Interviewer: What surface of the target does this binder cover?

Designer: A helix and the exposed edge of a neighbouring strand, on a fluoroacetyl-CoA-specific thioesterase-like domain from a Chloroflexota bacterium. All the structures and outcomes here come from computation, and none from measurement.

Interviewer: The binder is a nanobody, and both chains are numbered sequentially.

The target is: MIGLMEITSHRSVERLLPEGHTTVGYEVHVRHLAPTAPGATIEVTTRLTEVKGNKLYFDVECREGDKLLGSGIHKRAIVPADF

The starting binder is: DVQLVESGGGLVNPGGSLRLSCAASGRTSVRLMEGWFRQAPGKEREFVVAISLFGKTFDAVSLEGRFTISRDNAKNTVYLQINSLRPEDTAVYYCASSNEIVVRGGRPGVRVDYWGQGTLVTVSS

The two are predicted to dock like this:
């Protein structure tokens, strides 16, 4: 669950950035509210709540239909892709 | 909450151009995506163009690049430039904004948070 939320947030934001930039995750604070069933269709929602300089703050949640499986916050930083 | 107010719609001749404006106001200033949709009579609302917070633009391939989005951050306003207008471009044009990206079964999508009231563009036939 947490790994899916982070990968989803990274991929979603990366598509929106100019060429030569990406993000790196530096904080995850998520509660697991229910187990994930094998083969279930899962919806991950990533909502941008704040931008401070190169830092991005997200609310994240994971649902199976109307059932909330987990939620929390995730922080990423915009960095040049050439590390 | 965010309020979106469109302006600039009207009657235009085929082959003409039109610029629509969408002014945003309200408490929420963080907008991940801003864009334009349209709805022709008897059709579903369809995506036209969008711009991200970071300046990347997206457009519907079927519109052949005739629609250009731009943003003036100082005025909290996005613009839609429509060129080479055709009768089939007649529609109500809606401004939209979103802070949410939803991934279902590995497919990302943008969930619109706020819609404007719409502005009518009529292209004479």
């Amino acid at each position: 669950m947490i790994g899916l939320m982070e990968i989803t947030s990274h991929r979603s934001v990366e598509r929106l950035l100019p060429e030569g930039h990406t993000t790196v995750g530096y904080e995850v604070h998520v509660r697991h509210l229910a187990p994930t069933a094998p083969g279930a269709t899962i919806e991950v929602t990533t909502r941008l709540t704040e931008v401070k300089g190169n830092k991005l703050y997200f609310d994240v949640e994971c649902r199976e239909g109307d059932k909330l499986l987990g939620s929390g916050i995730h922080k990423r930083a915009i960095v040049p892709a050439d590390f | 909450d965010v309020q979106l107010v469109e302006s600039g719609g009207g009657l235009v001749n085929p082959g003409g151009s039109l610029r629509l404006s969408c002014a945003a106001s309200g408490r929420t200033s963080v907008r991940l995506m801003e864009g334009w949709f349209r709805q022709a009579p008897g059709k579903e609302r369809e995506f036209v163009v969008a711009i991200s917070l970071f300046g990347k633009t997206f457009d519907a391939v079927s519109l052949e690049g005739r629609f250009t989005i731009s943003r003036d951050n100082a005025k909290n306003t996005v613009y839609l430039q429509i060129n080479s207008l055709r009768p089939e471009d007649t529609a109500v044009y809606y401004c939209a904004s979103s802070n949410e990206i939803v991934v279902r079964g590995g497919r990302p999508g943008v969930r619109v948070d706020y819609w404007g009231q719409g502005t009518l563009v009529t292209v004479s036939s």

How do they meet?

Designer: The binder's CDR3 pairs its backbone with the target strand at Val44, Thr46 and Leu48, while CDR1 and CDR2 gather around the target's Leu16.

Interviewer: For tighter binding, is Leu32Lys in CDR1 worth synthesizing?

Designer: No, it is predicted to bind worse. Leucine rests against the target's Leu16 and Leu48, and with lysine the binder has no reliable placement. That greasy patch probably suits a charge poorly.

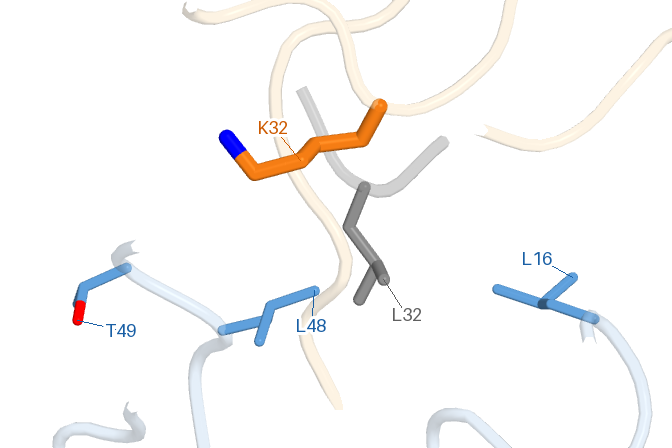
Leu32Lys near the target's Leu16, Leu48 and Thr49, with the old side chain gray, the new one orange and target residues blue. Only one of the repeated predictions is pictured each time, with dashes for its possible hydrogen bonds; only those that persist from model to model count as bonds in the text.

Interviewer: Does Ile101Tyr in CDR3 hurt binding?

Designer: No, it is predicted to help, and becomes the incumbent. Isoleucine touches the target's Ser12; tyrosine also reaches Thr8 and Arg11, keeping the backbone hydrogen bond to Thr46. The ring likely helps by covering more helix. The binder's Asn99 also gains a hydrogen bond to the target's Leu48 backbone.

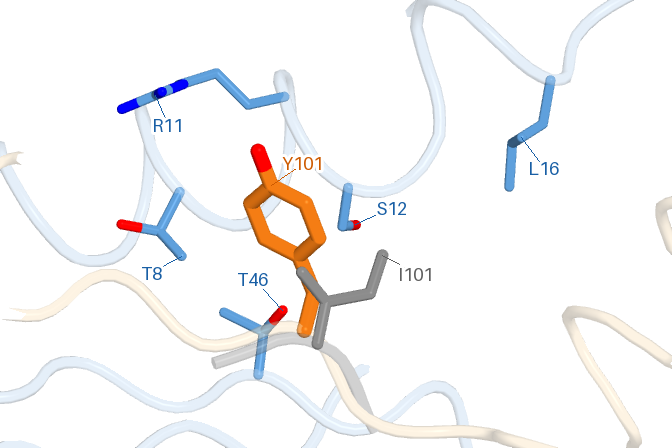
Ile101Tyr with the target's Thr8, Arg11, Ser12 and Thr46.

Interviewer: Is Ser52Leu in CDR2 worse than the incumbent?

Designer: Yes, far worse in the prediction, with no dependable pose. Serine sits against the target's Leu16 and hydrogen-bonds to its backbone. Leucine's side chain cannot make that bond and may be too bulky.

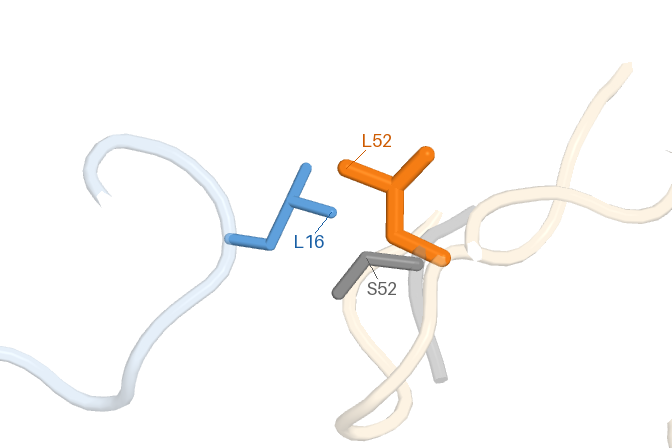
Ser52Leu beside the target's Leu16.

Interviewer: Does Gly105Tyr in CDR3 improve binding, or is it a liability?

Designer: It's a large predicted liability. Glycine makes a backbone hydrogen bond with the target's Ile42, while the tyrosine variant cannot be placed with confidence. The loop may need glycine's flexibility or small size.

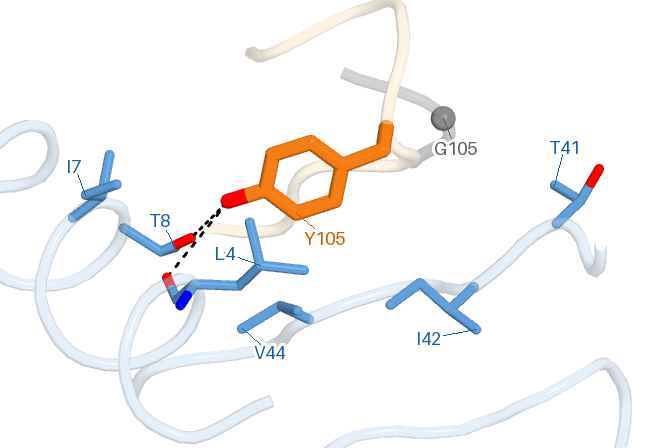
Gly105Tyr near the target's Thr41, Ile42 and Val44.

Interviewer: Would Val102Gln be worth making?

Designer: No, expect weaker binding. Valine lies against the target's Glu43 and Thr45. Glutamine hydrogen-bonds to both, but stops packing against Thr45, and the binder's Arg104 leaves the target's Thr41. Valine branches close to the backbone, which favors strand geometry and may matter more than exposed hydrogen bonds.

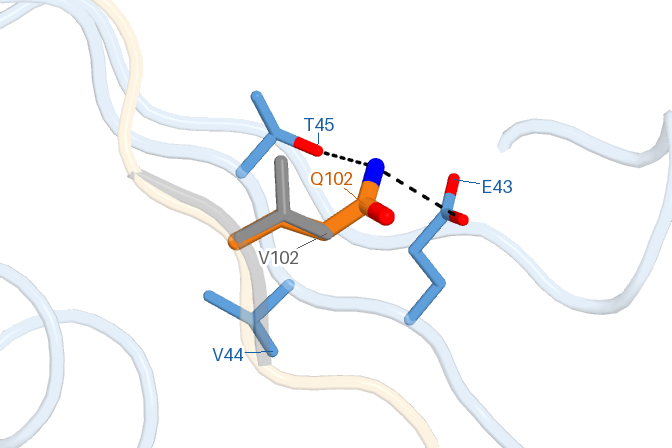
Val102Gln with the target's Glu43, Val44 and Thr45.

Interviewer: Does Ser52Gln/Gly105Ser hurt?

Designer: Yes, predicted binding suffers greatly. The original residues hydrogen-bond to the target's backbone at Leu16 and Ile42, and the variant has no trustworthy pose. Both changes add bulk, and either could be responsible.

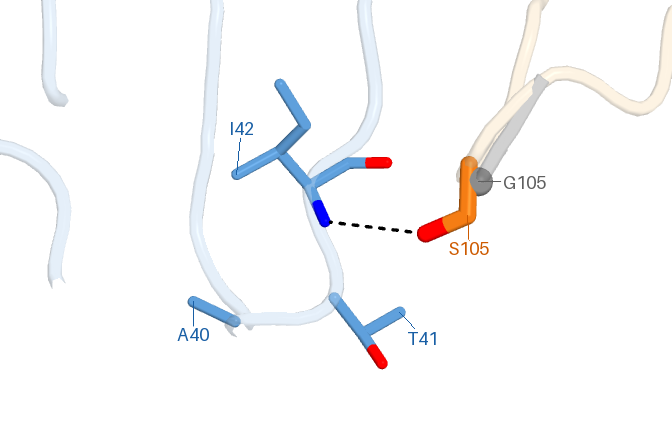
Gly105Ser near the target's Ala40, Thr41 and Ile42.

Interviewer: Does Leu32Ile/Tyr101Asn bind worse than the incumbent?

Designer: Yes, much worse as modelled, and its placement is uncertain. Asparagine removes the ring covering the target's Thr8, Arg11 and Ser12, while isoleucine reshapes the side chain facing Leu16 and Leu48. Their effects can't be separated.

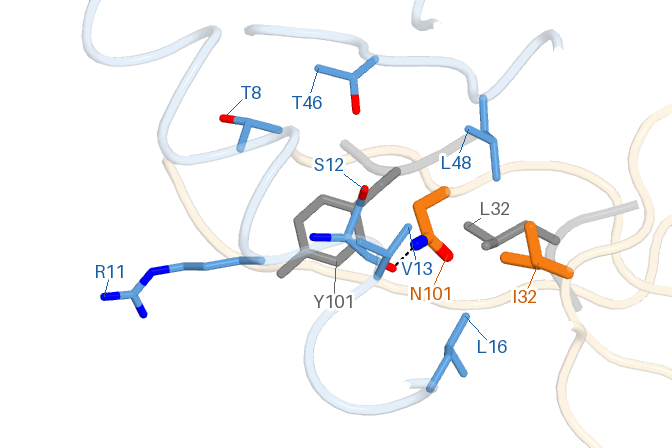
Leu32Ile/Tyr101Asn with the target's Thr8, Arg11, Ser12, Leu16 and Leu48.

Interviewer: Is Leu53Val/Glu100Thr an improvement or a liability?

Designer: A predicted improvement, and both changes carry forward. Position 53 only grazes the target's Leu48 and Val51, before and after. Glutamate packs against the target's Thr45 and Arg47 and forms a salt bridge with the latter, whereas threonine merely brushes that strand. The contacts don't explain the gain, though threonine's preference for strands might contribute.

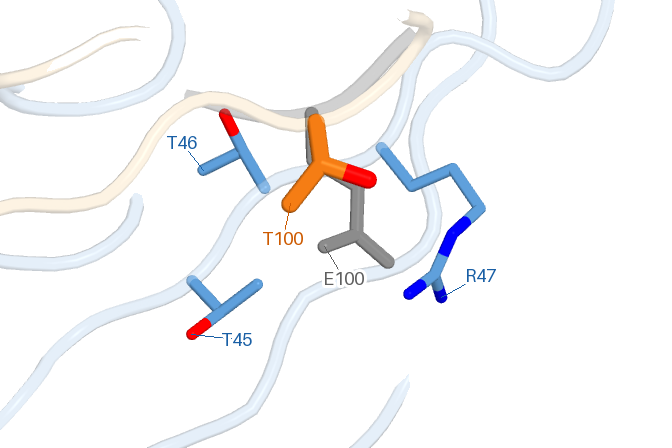
Glu100Thr beside the target's Thr45, Thr46 and Arg47.

Interviewer: Is Leu32Tyr/Tyr101Gly worth synthesizing?

Designer: No, it is expected to bind far worse, and no convincing pose emerges. Glycine strips away the side chain covering the target's helix, and tyrosine may crowd its Leu16 and Leu48. Either could do the damage.

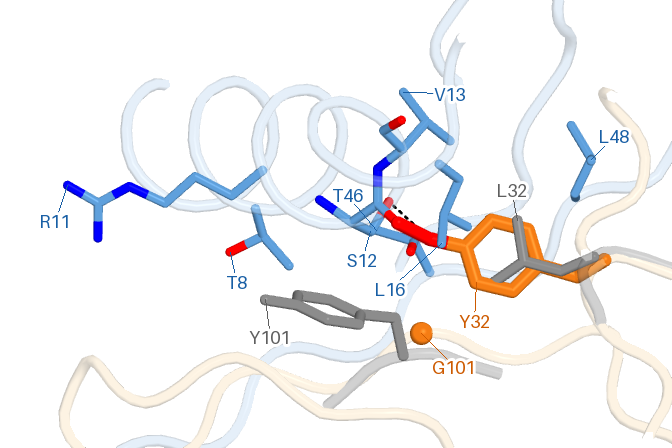
Leu32Tyr/Tyr101Gly with the target's Thr8, Arg11, Ser12, Leu16 and Leu48.

Interviewer: Does Thr100Glu/Tyr101Ile harm binding?

Designer: Yes, severely in the prediction, leaving no reliable pose. It restores the starting residues at both positions, giving up threonine's light touch on the target strand and tyrosine's reach to Thr8 and Arg11. That fits the earlier gains without apportioning them.

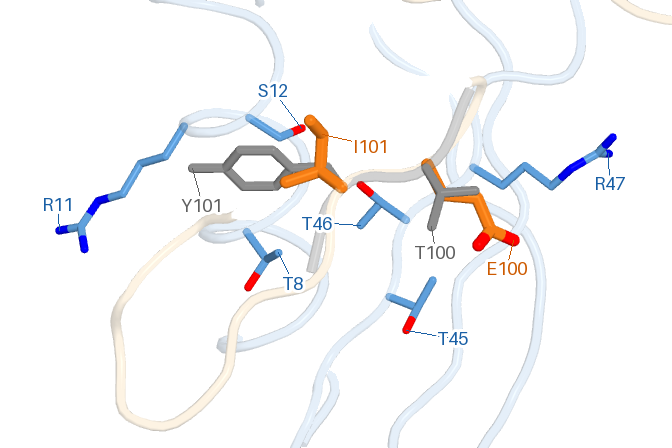
Thr100Glu/Tyr101Ile with the target's Thr8, Arg11, Ser12, Thr45 and Arg47.

Interviewer: Is Leu32Phe/Arg111Tyr worse than the incumbent?

Designer: Yes, it is predicted to be worse. Phenylalanine keeps the target's Leu16 but trades Leu48 for Ser12 and Val13. Position 111 has no lasting contact either way. The binder's Val30, Asn99 and Arg104 also lose packing against the target's Val51, Arg47 and Thr41, respectively. The ring may shift the binder, though it isn't tested alone.

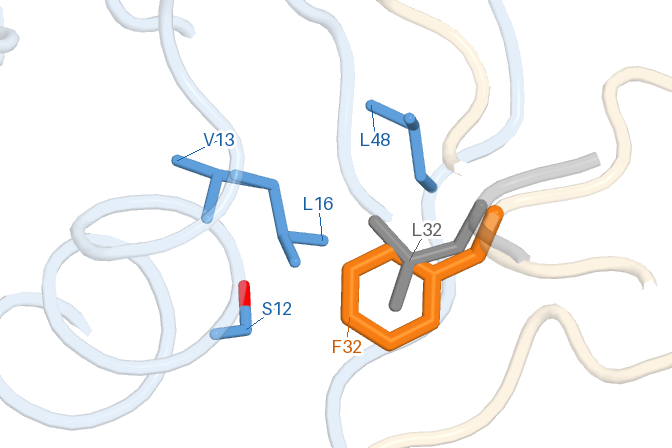
Leu32Phe among the target's Ser12, Val13, Leu16 and Leu48.

Interviewer: Is Tyr101Met/Gly106Leu a help or a liability?

Designer: A major liability, as computed. Methionine keeps the target's Ser12 and the Thr46 backbone bond but loses Thr8 and Arg11. Leucine loses glycine's faint contact with Arg11. The binder's Arg104 gains a salt bridge to the target's Glu43, while Val30 leaves the target's Val51. Reduced helix coverage is a plausible cause, as is replacing a loop glycine.

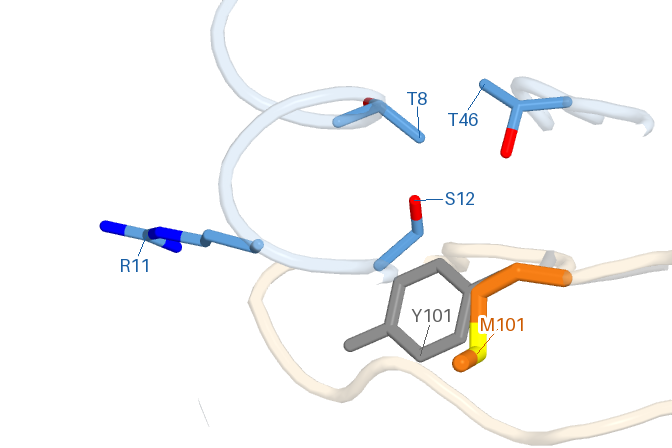
Tyr101Met with the target's Thr8, Arg11, Ser12 and Thr46.

Interviewer: Would you synthesize Phe54Leu/Gly105Tyr?

Designer: No, predicted binding is far worse, with no settled placement. Phenylalanine nestles among the target's Val13, Leu16, Leu17, Leu56 and Ile78, a site leucine might underfill. But Gly105Tyr is very damaging alone, so this says little about position 54.

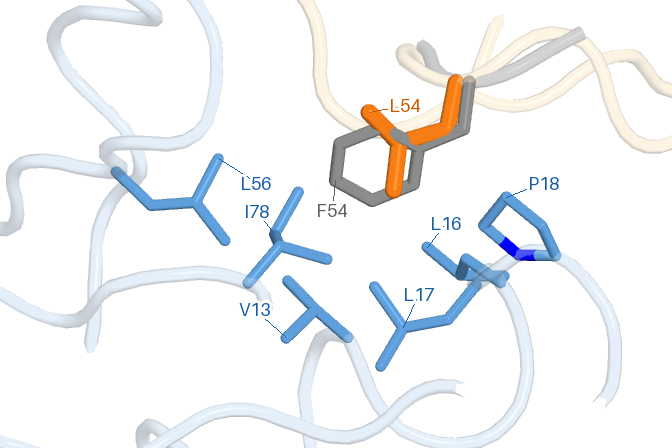
Phe54Leu among the target's Val13, Leu16, Leu17, Leu56 and Ile78.

Interviewer: Does Ser52Asn/Gly105Ser hurt binding?

Designer: Yes, the predicted loss is large. Yet both positions keep their hydrogen bonds to the target's backbone, at Leu16 and Ile42. The binder's Lys56 and Arg104 stop packing against the target's Leu16 and Thr41, respectively. Added bulk may disturb the neighbours, but the contacts hardly explain so large a drop.

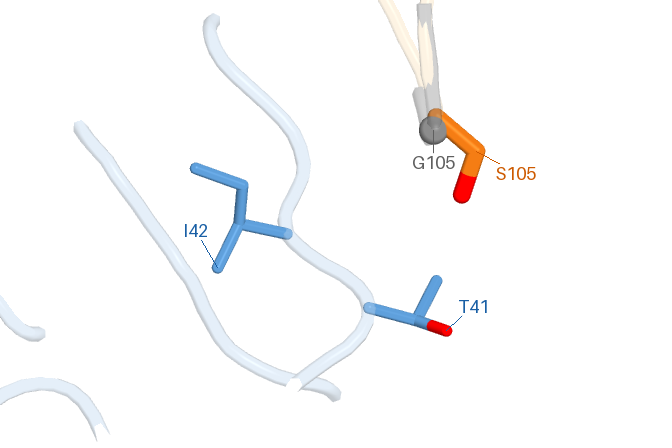
Gly105Ser beside the target's Thr41 and Ile42.

Interviewer: Is Val102Leu worse than the incumbent?

Designer: Yes, it is modelled to bind worse. Leucine keeps the target's Glu43 but loses Thr45. Since a polar and a greasy replacement both fall short, valine's compact, branched shape seems to be what counts.

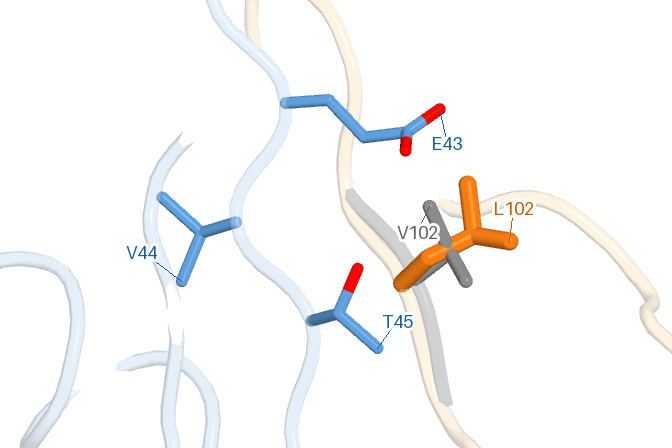
Val102Leu with the target's Glu43, Val44 and Thr45.

Interviewer: Does Phe58Asn/Arg111Gln improve binding, or is it a liability?

Designer: Neither; it's about neutral in the prediction, so the incumbent stays. Asparagine gives up phenylalanine's contact with the target's Leu16, and position 111 has no persistent partner before or after. Other binder residues surround Leu16, which may make this ring dispensable.

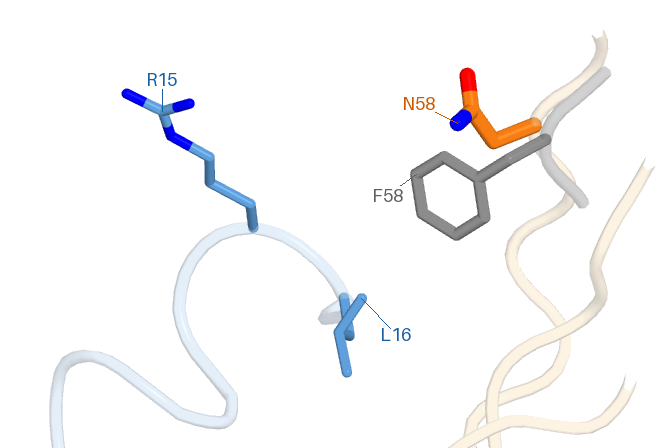
Phe58Asn near the target's Arg15 and Leu16.

Interviewer: Is Val103Tyr/Pro108Phe worth synthesizing?

Designer: Yes, likely so: it is predicted to bind better and becomes the incumbent. Tyrosine swaps valine's contact with the target's Thr8 for Leu4, keeping the backbone bond to Val44. Proline touches only Arg11, while phenylalanine covers Ile7, Thr8 and Arg11. The binder loses packing from Asn99 to Arg47 and from Val102 to Thr45, plus Gly105's bond to Ile42. Wider helix coverage probably outweighs those losses, though neither ring can be credited alone.

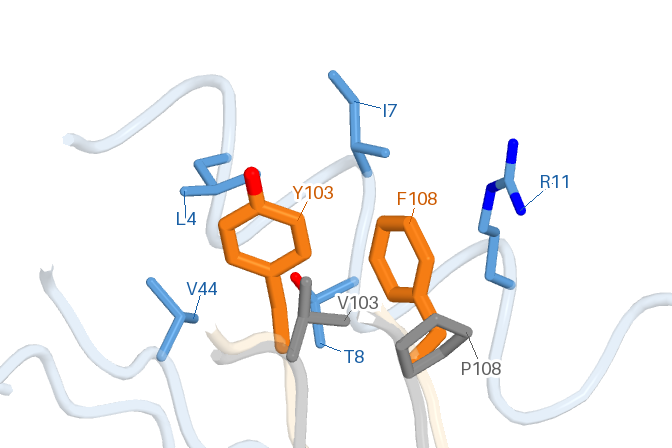
Val103Tyr/Pro108Phe with the target's Leu4, Ile7, Thr8, Arg11 and Val44.

Interviewer: Which design is best overall?

Designer: That candidate, carrying Leu53Val/Glu100Thr/Ile101Tyr/Val103Tyr/Pro108Phe. It is predicted to bind far better than the start, with a confidently modelled interface.

Its sequence is: DVQLVESGGGLVNPGGSLRLSCAASGRTSVRLMEGWFRQAPGKEREFVVAISVFGKTFDAVSLEGRFTISRDNAKNTVYLQINSLRPEDTAVYYCASSNTYVYRGGRFGVRVDYWGQGTLVTVSS

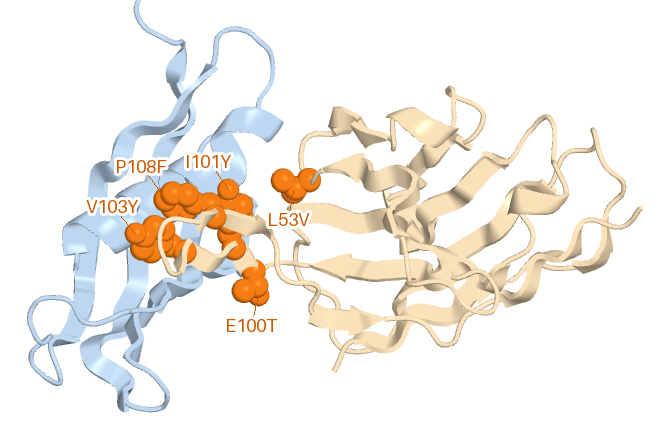
The final complex, with the target pale blue, the binder pale orange and side chains that differ from the start as orange spheres.

Interviewer: What does this target want from a binder?

Designer: The predictions favor a CDR3 whose positions 99, 101 and 103 pair backbones with the target's Leu48, Thr46 and Val44, while aromatic rings cover the helix. Tyr101 has the clearest support; Tyr103 and Phe108 are supported as a pair. Along the strand, they favor Val102 and, less certainly, Thr100.

Around the target's Leu16, they favor the binder's Leu32 and small, polar Ser52, with Phe54 occupying the adjoining hydrophobic site, although its importance is never isolated. Positions 58 and 111 look more tolerant.

They argue against a positive charge at 32, bulk at 52 or 105, longer side chains at 102, and losing the ring at 101. Extra hydrogen bonds or salt bridges alone do not guarantee better predicted binding.